# Mutating a minibinder against a bacterial YdhG-like protein

The surface this minibinder covered on its target, a bacterial YdhG-like domain-containing protein, was a patch of strands bordered by loops, mixing aromatic, aliphatic and charged side chains. All structures and changes in binding described here were predicted, not measured.

Target: MQKTPPAANPDAYVEGLCGWQQEFVIALRRAARSIPAEEVVKWGHLVYLSNGPAFLIRAEAHRVLFGFWRGQRLLDIEPRLKPGGKYEMATLELLEGMSVSAATARKLVKQAVELNETVGDPTRIAPRPKRAKKAAKKTPPRVSKKTIRKRR

Starting binder: MLSEEELREVREMFERELKKALKSGKKEDLQYAIFMLEQIAGMGGDPRVEKILEELKEKYAKQIEEVLRRNQ

Co-folded model of the target and the binder:
Amino acid sequence: MQKTPPAANPDAYVEGLCGWQQEFVIALRRAARSIPAEEVVKWGHLVYLSNGPAFLIRAEAHRVLFGFWRGQRLLDIEPRLKPGGKYEMATLELLEGMSVSAATARKLVKQAVELNETVGDPTRIAPRPKRAKKAAKKTPPRVSKKTIRKRR
Amino acid sequence: MLSEEELREVREMFERELKKALKSGKKEDLQYAIFMLEQIAGMGGDPRVEKILEELKEKYAKQIEEVLRRNQ
């Protein structure tokens, strides 16, 4: 199935897909391109960066994943997101025949980017005891205004 | 719900990315790659993917230890 080398860029990644998976990826990518995030191919799929990773779009043979590094905070927008168990990641698993409206996809990606802007880079937040987390240490992300994105 | 072929593709992709980070020789690059692969392995809810990453970390344990002990 995926015997070719990894795609060199996002357009190549999408062009290498077909069928209902490609249709999902195109639609989700349209929403992703409506917000100011860097789009790259990493780890075999599309990753969107804004002060760290915010969300990803990954096509597989039997599903498309729309994953959010802080997806557990997005459940009001999309209740089908499945939490990952660590950190705040949650993922929407899209099977053939399912749908996600363009409006919902845009709300998800916009909020994911805003969370990275306001909370900080999810890859730089270390687990803390709950008491210390409530203490004054919460504040200085390395760039407090750097626009500031879920795991299982 | 990953098929056997999909699991094989994930292993190949994870191994490729881990080897790139090891070739870099930089501690920060390796730490970042392992962090990202751990997050990706937790995605989608299939524990076999997490096990694949554990197996790869074991396969390359000596190289990982060597890079992480450097201060470069």

The binder's helix 2 lay across the patch, reaching target W43, W69 and Y87, with helix 1 alongside. Each variant was built on the running best and compared with it. All mutations are in the binder.

## I40G

Predicted binding was reduced. In helix 2, I40 had rested against target W43 and H45, and the glycine variant could not be placed reliably. Glycine removes that nonpolar surface and makes a helix more flexible, and either could have been responsible.

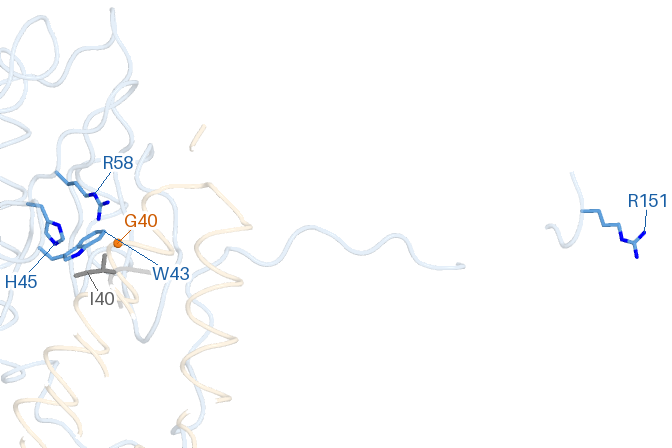
I40G near target W43, H45 and R58, with the old side chain in gray, the new residue in orange and target residues in blue. Only one of the repeated predictions is pictured each time, with dashes for its possible hydrogen bonds; the text goes by what most predictions agree on, which may be fewer bonds.

## L2H

Predicted binding was essentially unchanged. L2, in the binder's N-terminal loop, had only grazed target E60, and histidine only grazed target R63. One marginal contact apparently replaced another.

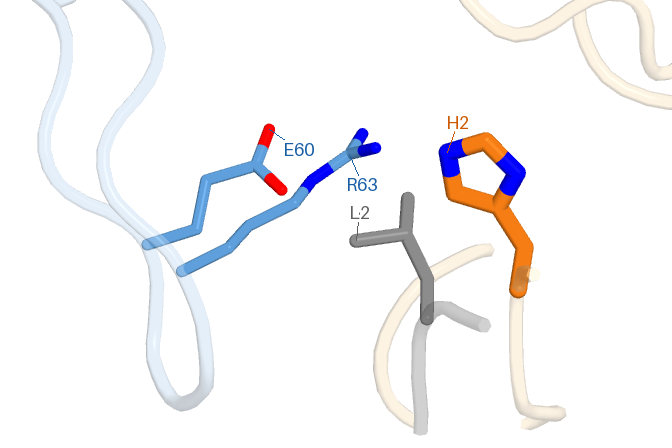
L2H beside target E60 and R63.

## E9R and M36G

Predicted affinity stayed about level. E9 in helix 1 had brushed the target's N-terminus, and arginine found no lasting partner. M36 in helix 2 had contacted target W43, P53 and W69, whereas glycine hardly reached W43.

The binder shifted and lost several other contacts, but its Y32 met target K42 and its Q39 hydrogen-bonded to target W69, which may have compensated. The starting design remained the running best.

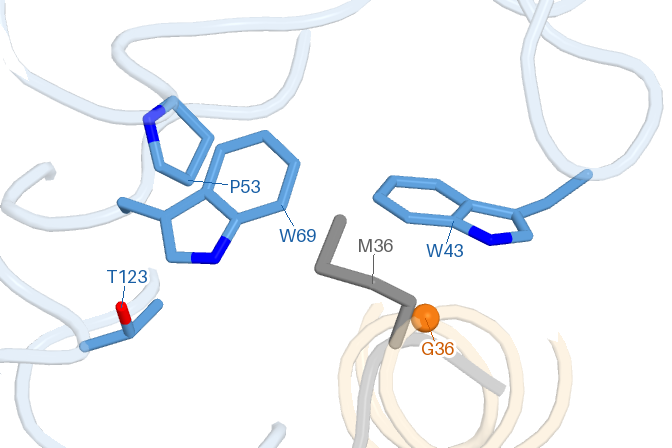
M36G with target W43, P53, W69 and T123.

## E17F and F35W

The modelled interaction got weaker. E17 in helix 1 had lain against target W43, and F35 in helix 2 against target Y87 and T123. Both replacements added aromatic bulk, but no dependable pose emerged to show whether either caused crowding.

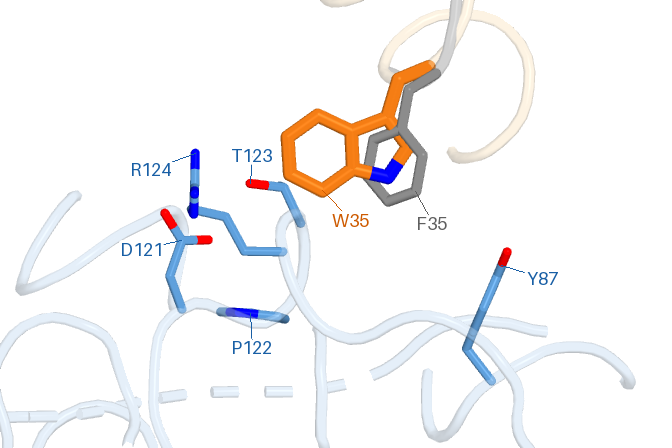
F35W, laid onto the earlier design's pose, near target Y87, P122 and T123.

## F35M

This mutation gave a predicted loss, with the binder's placement uncertain. Methionine is hydrophobic but flexible, so the target's Y87 and T123 may be better served by a flat, rigid ring.

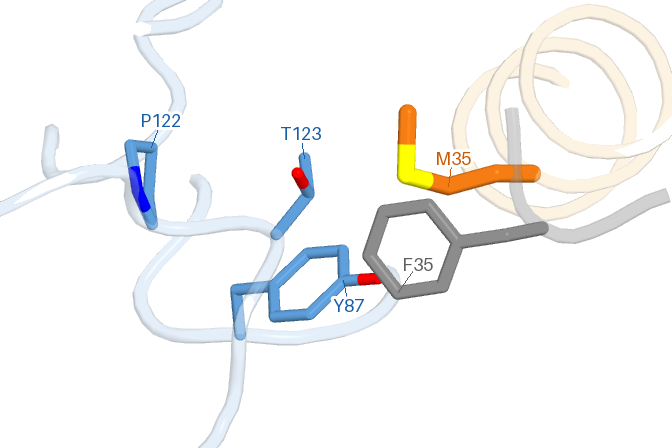
F35M beside target Y87, P122 and T123.

## E17W

Predicted affinity fell. Glutamate's contact with target W43 gave way to an unreliable pose. Both aromatic replacements at position 17 had now appeared in losing variants, suggesting that a nearby target tryptophan is not reason enough to add a ring.

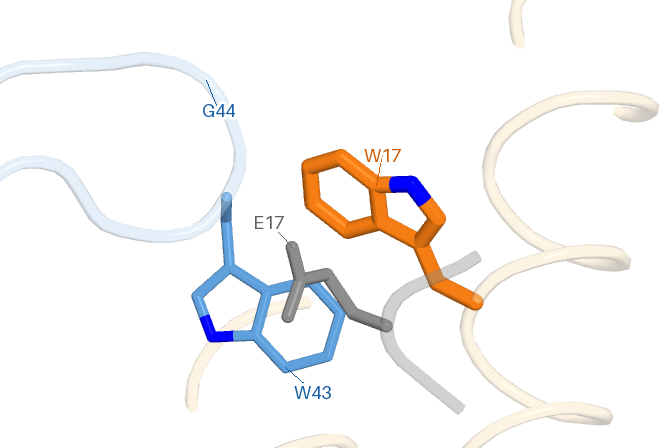
E17W next to target W43 and G44.

## E6N and V10A

Together these reduced predicted binding. In helix 1, E6 had hydrogen-bonded to the backbone of target A61, and V10 had lightly touched target R58. Shortening both might have loosened this end of the interface, but the pose was too uncertain to tell.

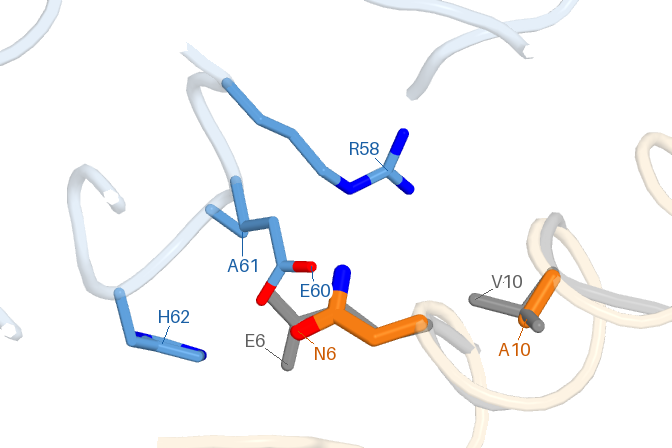
E6N and V10A, laid onto the earlier design's pose, near target R58, E60 and A61.

## E9L and M13Y

There was no appreciable change in predicted binding. Leucine at position 9 merely skimmed target T4. Also in helix 1, tyrosine extended M13's contact with target W43 to include P6 and G44.

As the binder shifted, its Q39 and M43 gained contacts around target W69, while I40 left target H45 and M43 left target L65. The gains and losses seem to have cancelled.

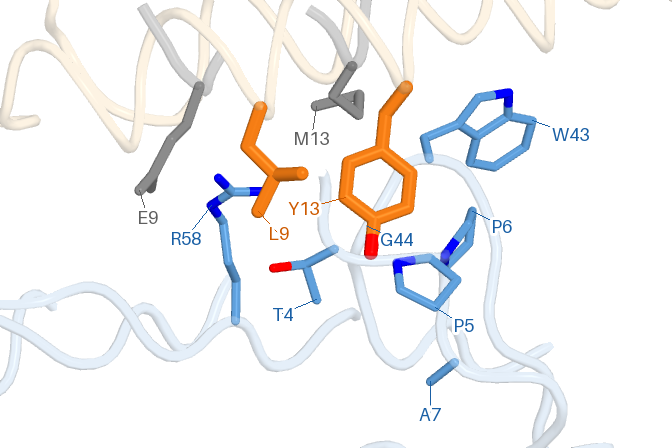
M13Y and E9L with target T4, P6, W43 and G44.

## M36W and Q39S

Predicted affinity rose, and this variant became the running best. Tryptophan kept methionine's contacts with target W43, P53 and W69 and added K42, V47 and L49. One helical turn along, Q39 had leaned on target Y87, whereas serine sat against target W69 and hydrogen-bonded to it.

In the shifted pose, binder F35 reached target P53 and binder E38 hydrogen-bonded to target Y87. Broader nonpolar contact and a short polar anchor were both plausible benefits, and this variant could not separate them.

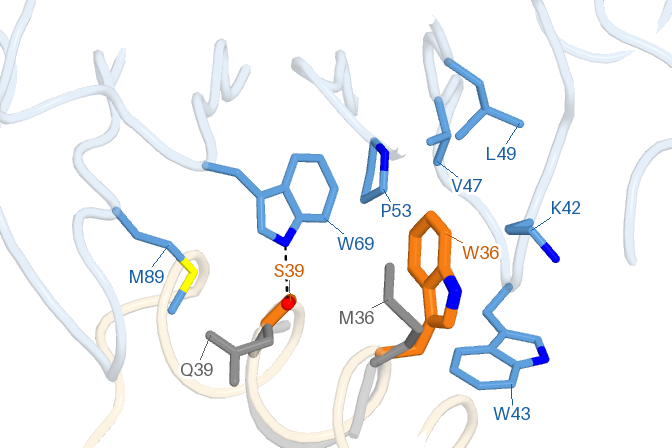
M36W and Q39S among target K42, W43, V47, L49, P53 and W69.

## F35R

The result was a predicted loss. In the running best, F35 nestled among target P53, W69, Y87, P122 and T123. Arginine retained only Y87 and T123, and the binder moved. A long, charged chain probably suited this cluster of rings poorly.

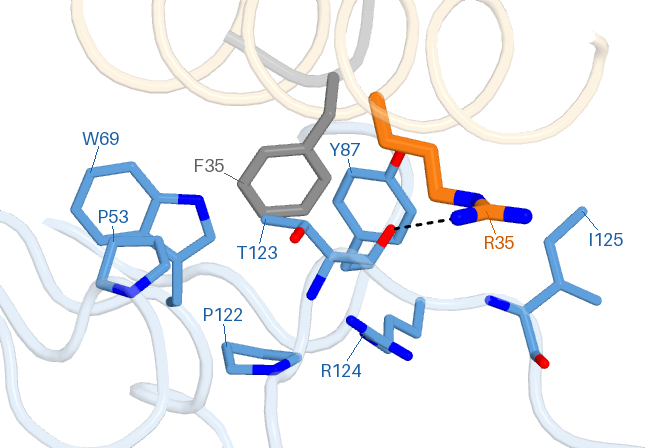
F35R with target P53, W69, Y87, P122 and T123.

## S3H and Y32E

Predicted binding was about the same, so neither mutation was kept. Position 3, in the N-terminal loop, had no stable target contact before or after. In helix 2, Y32's contact with target T123 was exchanged for a salt bridge from glutamate to target K42, while binder W36 lost target L49. The charge pair may have only made up for the lost packing.

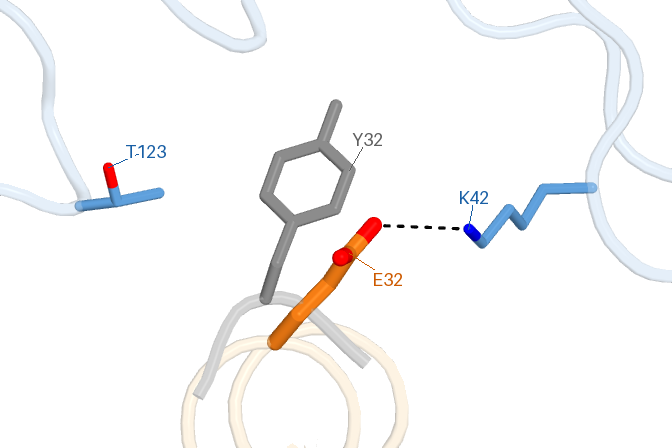
Y32E with target K42 and T123.

## F35L and K57F

Predicted affinity decreased sharply. Like arginine, leucine at position 35 held target Y87 and T123 but lost P53, W69 and P122. Replacing K57 in helix 3 removed a positive charge near target K86, though phenylalanine made no consistent contact. The pose shifted, and binder E38 lost its hydrogen bond to target Y87.

Losing the ring at 35 fits the earlier results, but K57F could also have contributed, perhaps by disturbing the binder's fold.

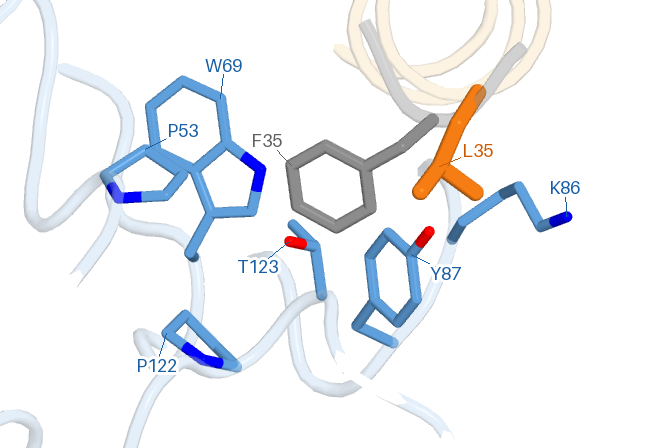
F35L near target P53, W69, Y87, P122 and T123.

## E6K and E38R

These charge reversals made the modelled interaction weaker. Position 6 had no persistent target contact with either side chain. E38 in helix 2 had formed a salt bridge with target K86. Arginine kept the hydrogen bond to target Y87 but put a positive charge beside that lysine, and binder F35 slipped off target P53. Turning attraction into repulsion is the likeliest explanation, although E38R was not tested alone.

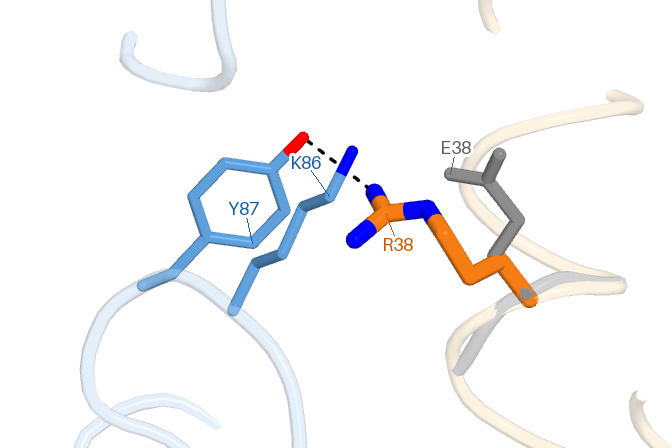
E38R beside target K86 and Y87, with the old binder laid onto the new pose.

## Y32F and M43Q

Predicted binding was reduced. Without its hydroxyl, the ring at position 32 moved from target T123 to K42. M43, at the end of helix 2, had covered target L56, G67, F68, W69 and M89, whereas glutamine made just a hydrogen bond to target T91. Binder M13 and W36 also lost contacts as the pose changed. One polar bond was probably poor payment for a hydrophobic patch, though Y32F may share the blame.

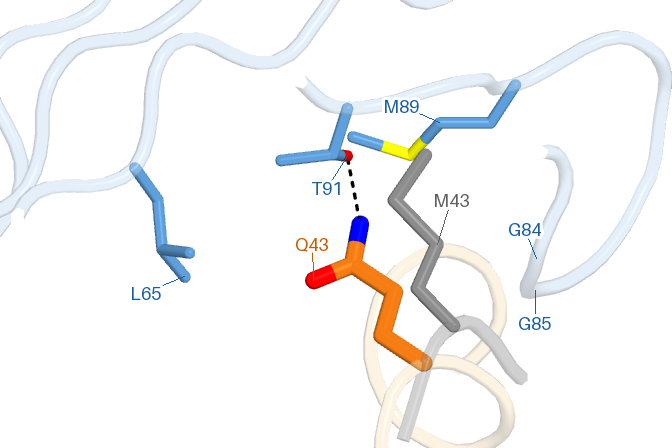
M43Q near target L65, M89 and T91, with the old binder laid onto the new pose.

## W36I

The modelled interaction got stronger, and isoleucine was carried forward. It kept target W43, P53 and W69 while giving up tryptophan's contacts with K42, V47 and L49. The binder resettled, bringing its L2 onto target E60, Y32 onto W43 and S39 onto M89, although some contacts went, including binder E38's hydrogen bond to target Y87.

Even glycine had been tolerated here in a paired variant, so how the whole helix sat may have mattered more than how much this side chain touched.

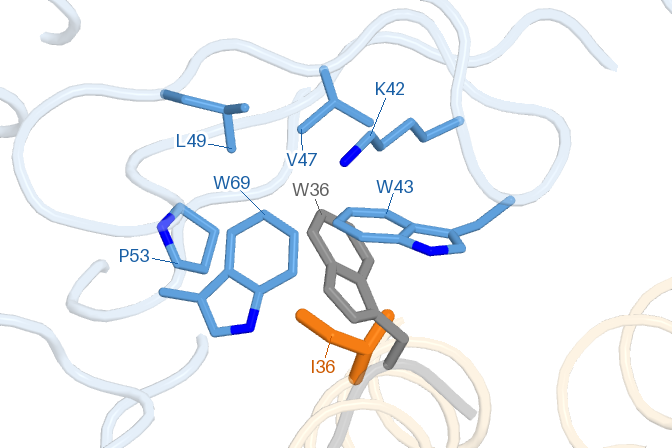
W36I among target K42, W43, V47, L49, P53 and W69.

## L2Y and I40L

This pair brought a predicted gain and became the running best. Tyrosine kept L2's contact with target E60 and added a hydrogen bond to it. Leucine at position 40 contacted target W43 and H45, as isoleucine had. Elsewhere, binder M43 regained target L65, while E6 lost target A61 and I36 lost target P53.

The new hydrogen bond may have helped, as may leucine's different branching and greater helix preference. Neither mutation was isolated.

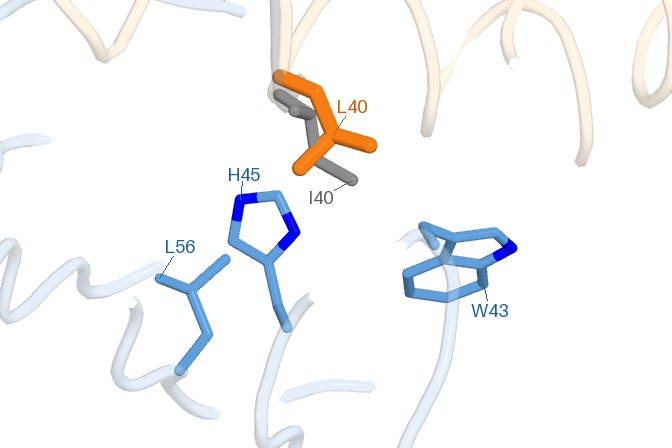
I40L beside target W43, H45 and L56.

## S39Q

Restoring glutamine caused a large predicted loss. Serine had touched target W69 and M89 and hydrogen-bonded to W69, but glutamine kept only the M89 contact. Binder E9 also lost target K3.

This single change showed that serine mattered in this background. Glutamine had hydrogen-bonded to target W69 in two earlier shifted poses without a predicted gain, so serine's advantage probably lay in making that bond with a short side chain.

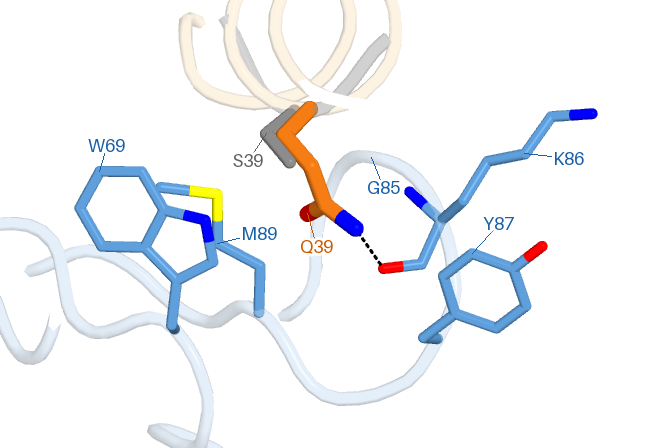
S39Q with target W69, Y87 and M89.

## What this target wants from a binder

The best design carried L2Y, M36I, Q39S and I40L. Its predicted binding was greatly improved over the start, and its interface was modelled with confidence.

Best design: MYSEEELREVREMFERELKKALKSGKKEDLQYAIFILESLAGMGGDPRVEKILEELKEKYAKQIEEVLRRNQ

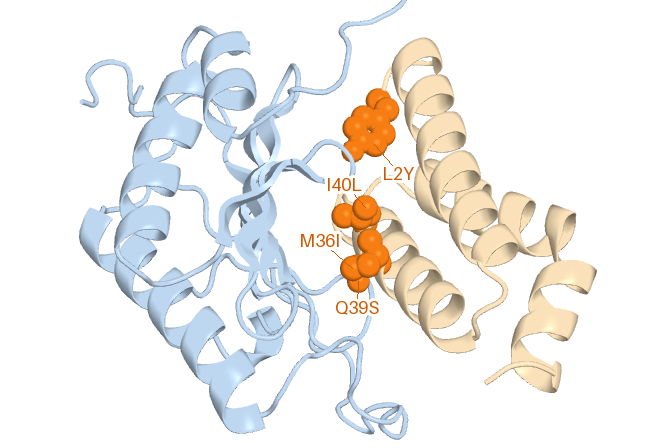
The final complex, with the target in pale blue, the binder in pale orange and side chains that differ from the start as orange spheres.

The predictions favor an interface carried by helix 2. The clearest preferences are phenylalanine at binder position 35, against target W69, Y87, P122 and T123, and a small serine at 39 that hydrogen-bonds to target W69. Aliphatic side chains suit 36 and 40, with isoleucine beside target W43 and leucine on target W43 and H45.

With less certainty, because these mutations came in pairs, they favor methionine at 43 over target L56, L65 and M89, an acid at 38 facing target K86, and tyrosine at 2 bonding to target E60. Binder M13, E17 and Y32 complete the cover of target W43, and binder G44 makes a backbone hydrogen bond to target R63.

The predictions argue against replacing F35, or placing glutamine at 39, glycine at 40 or a large aromatic at 17. A positive charge at 38 and a polar residue at 43 also look unfavorable. Extra bulk needs a good fit to pay off: at position 36, tryptophan touched more of the target, yet isoleucine gave the stronger modelled interaction.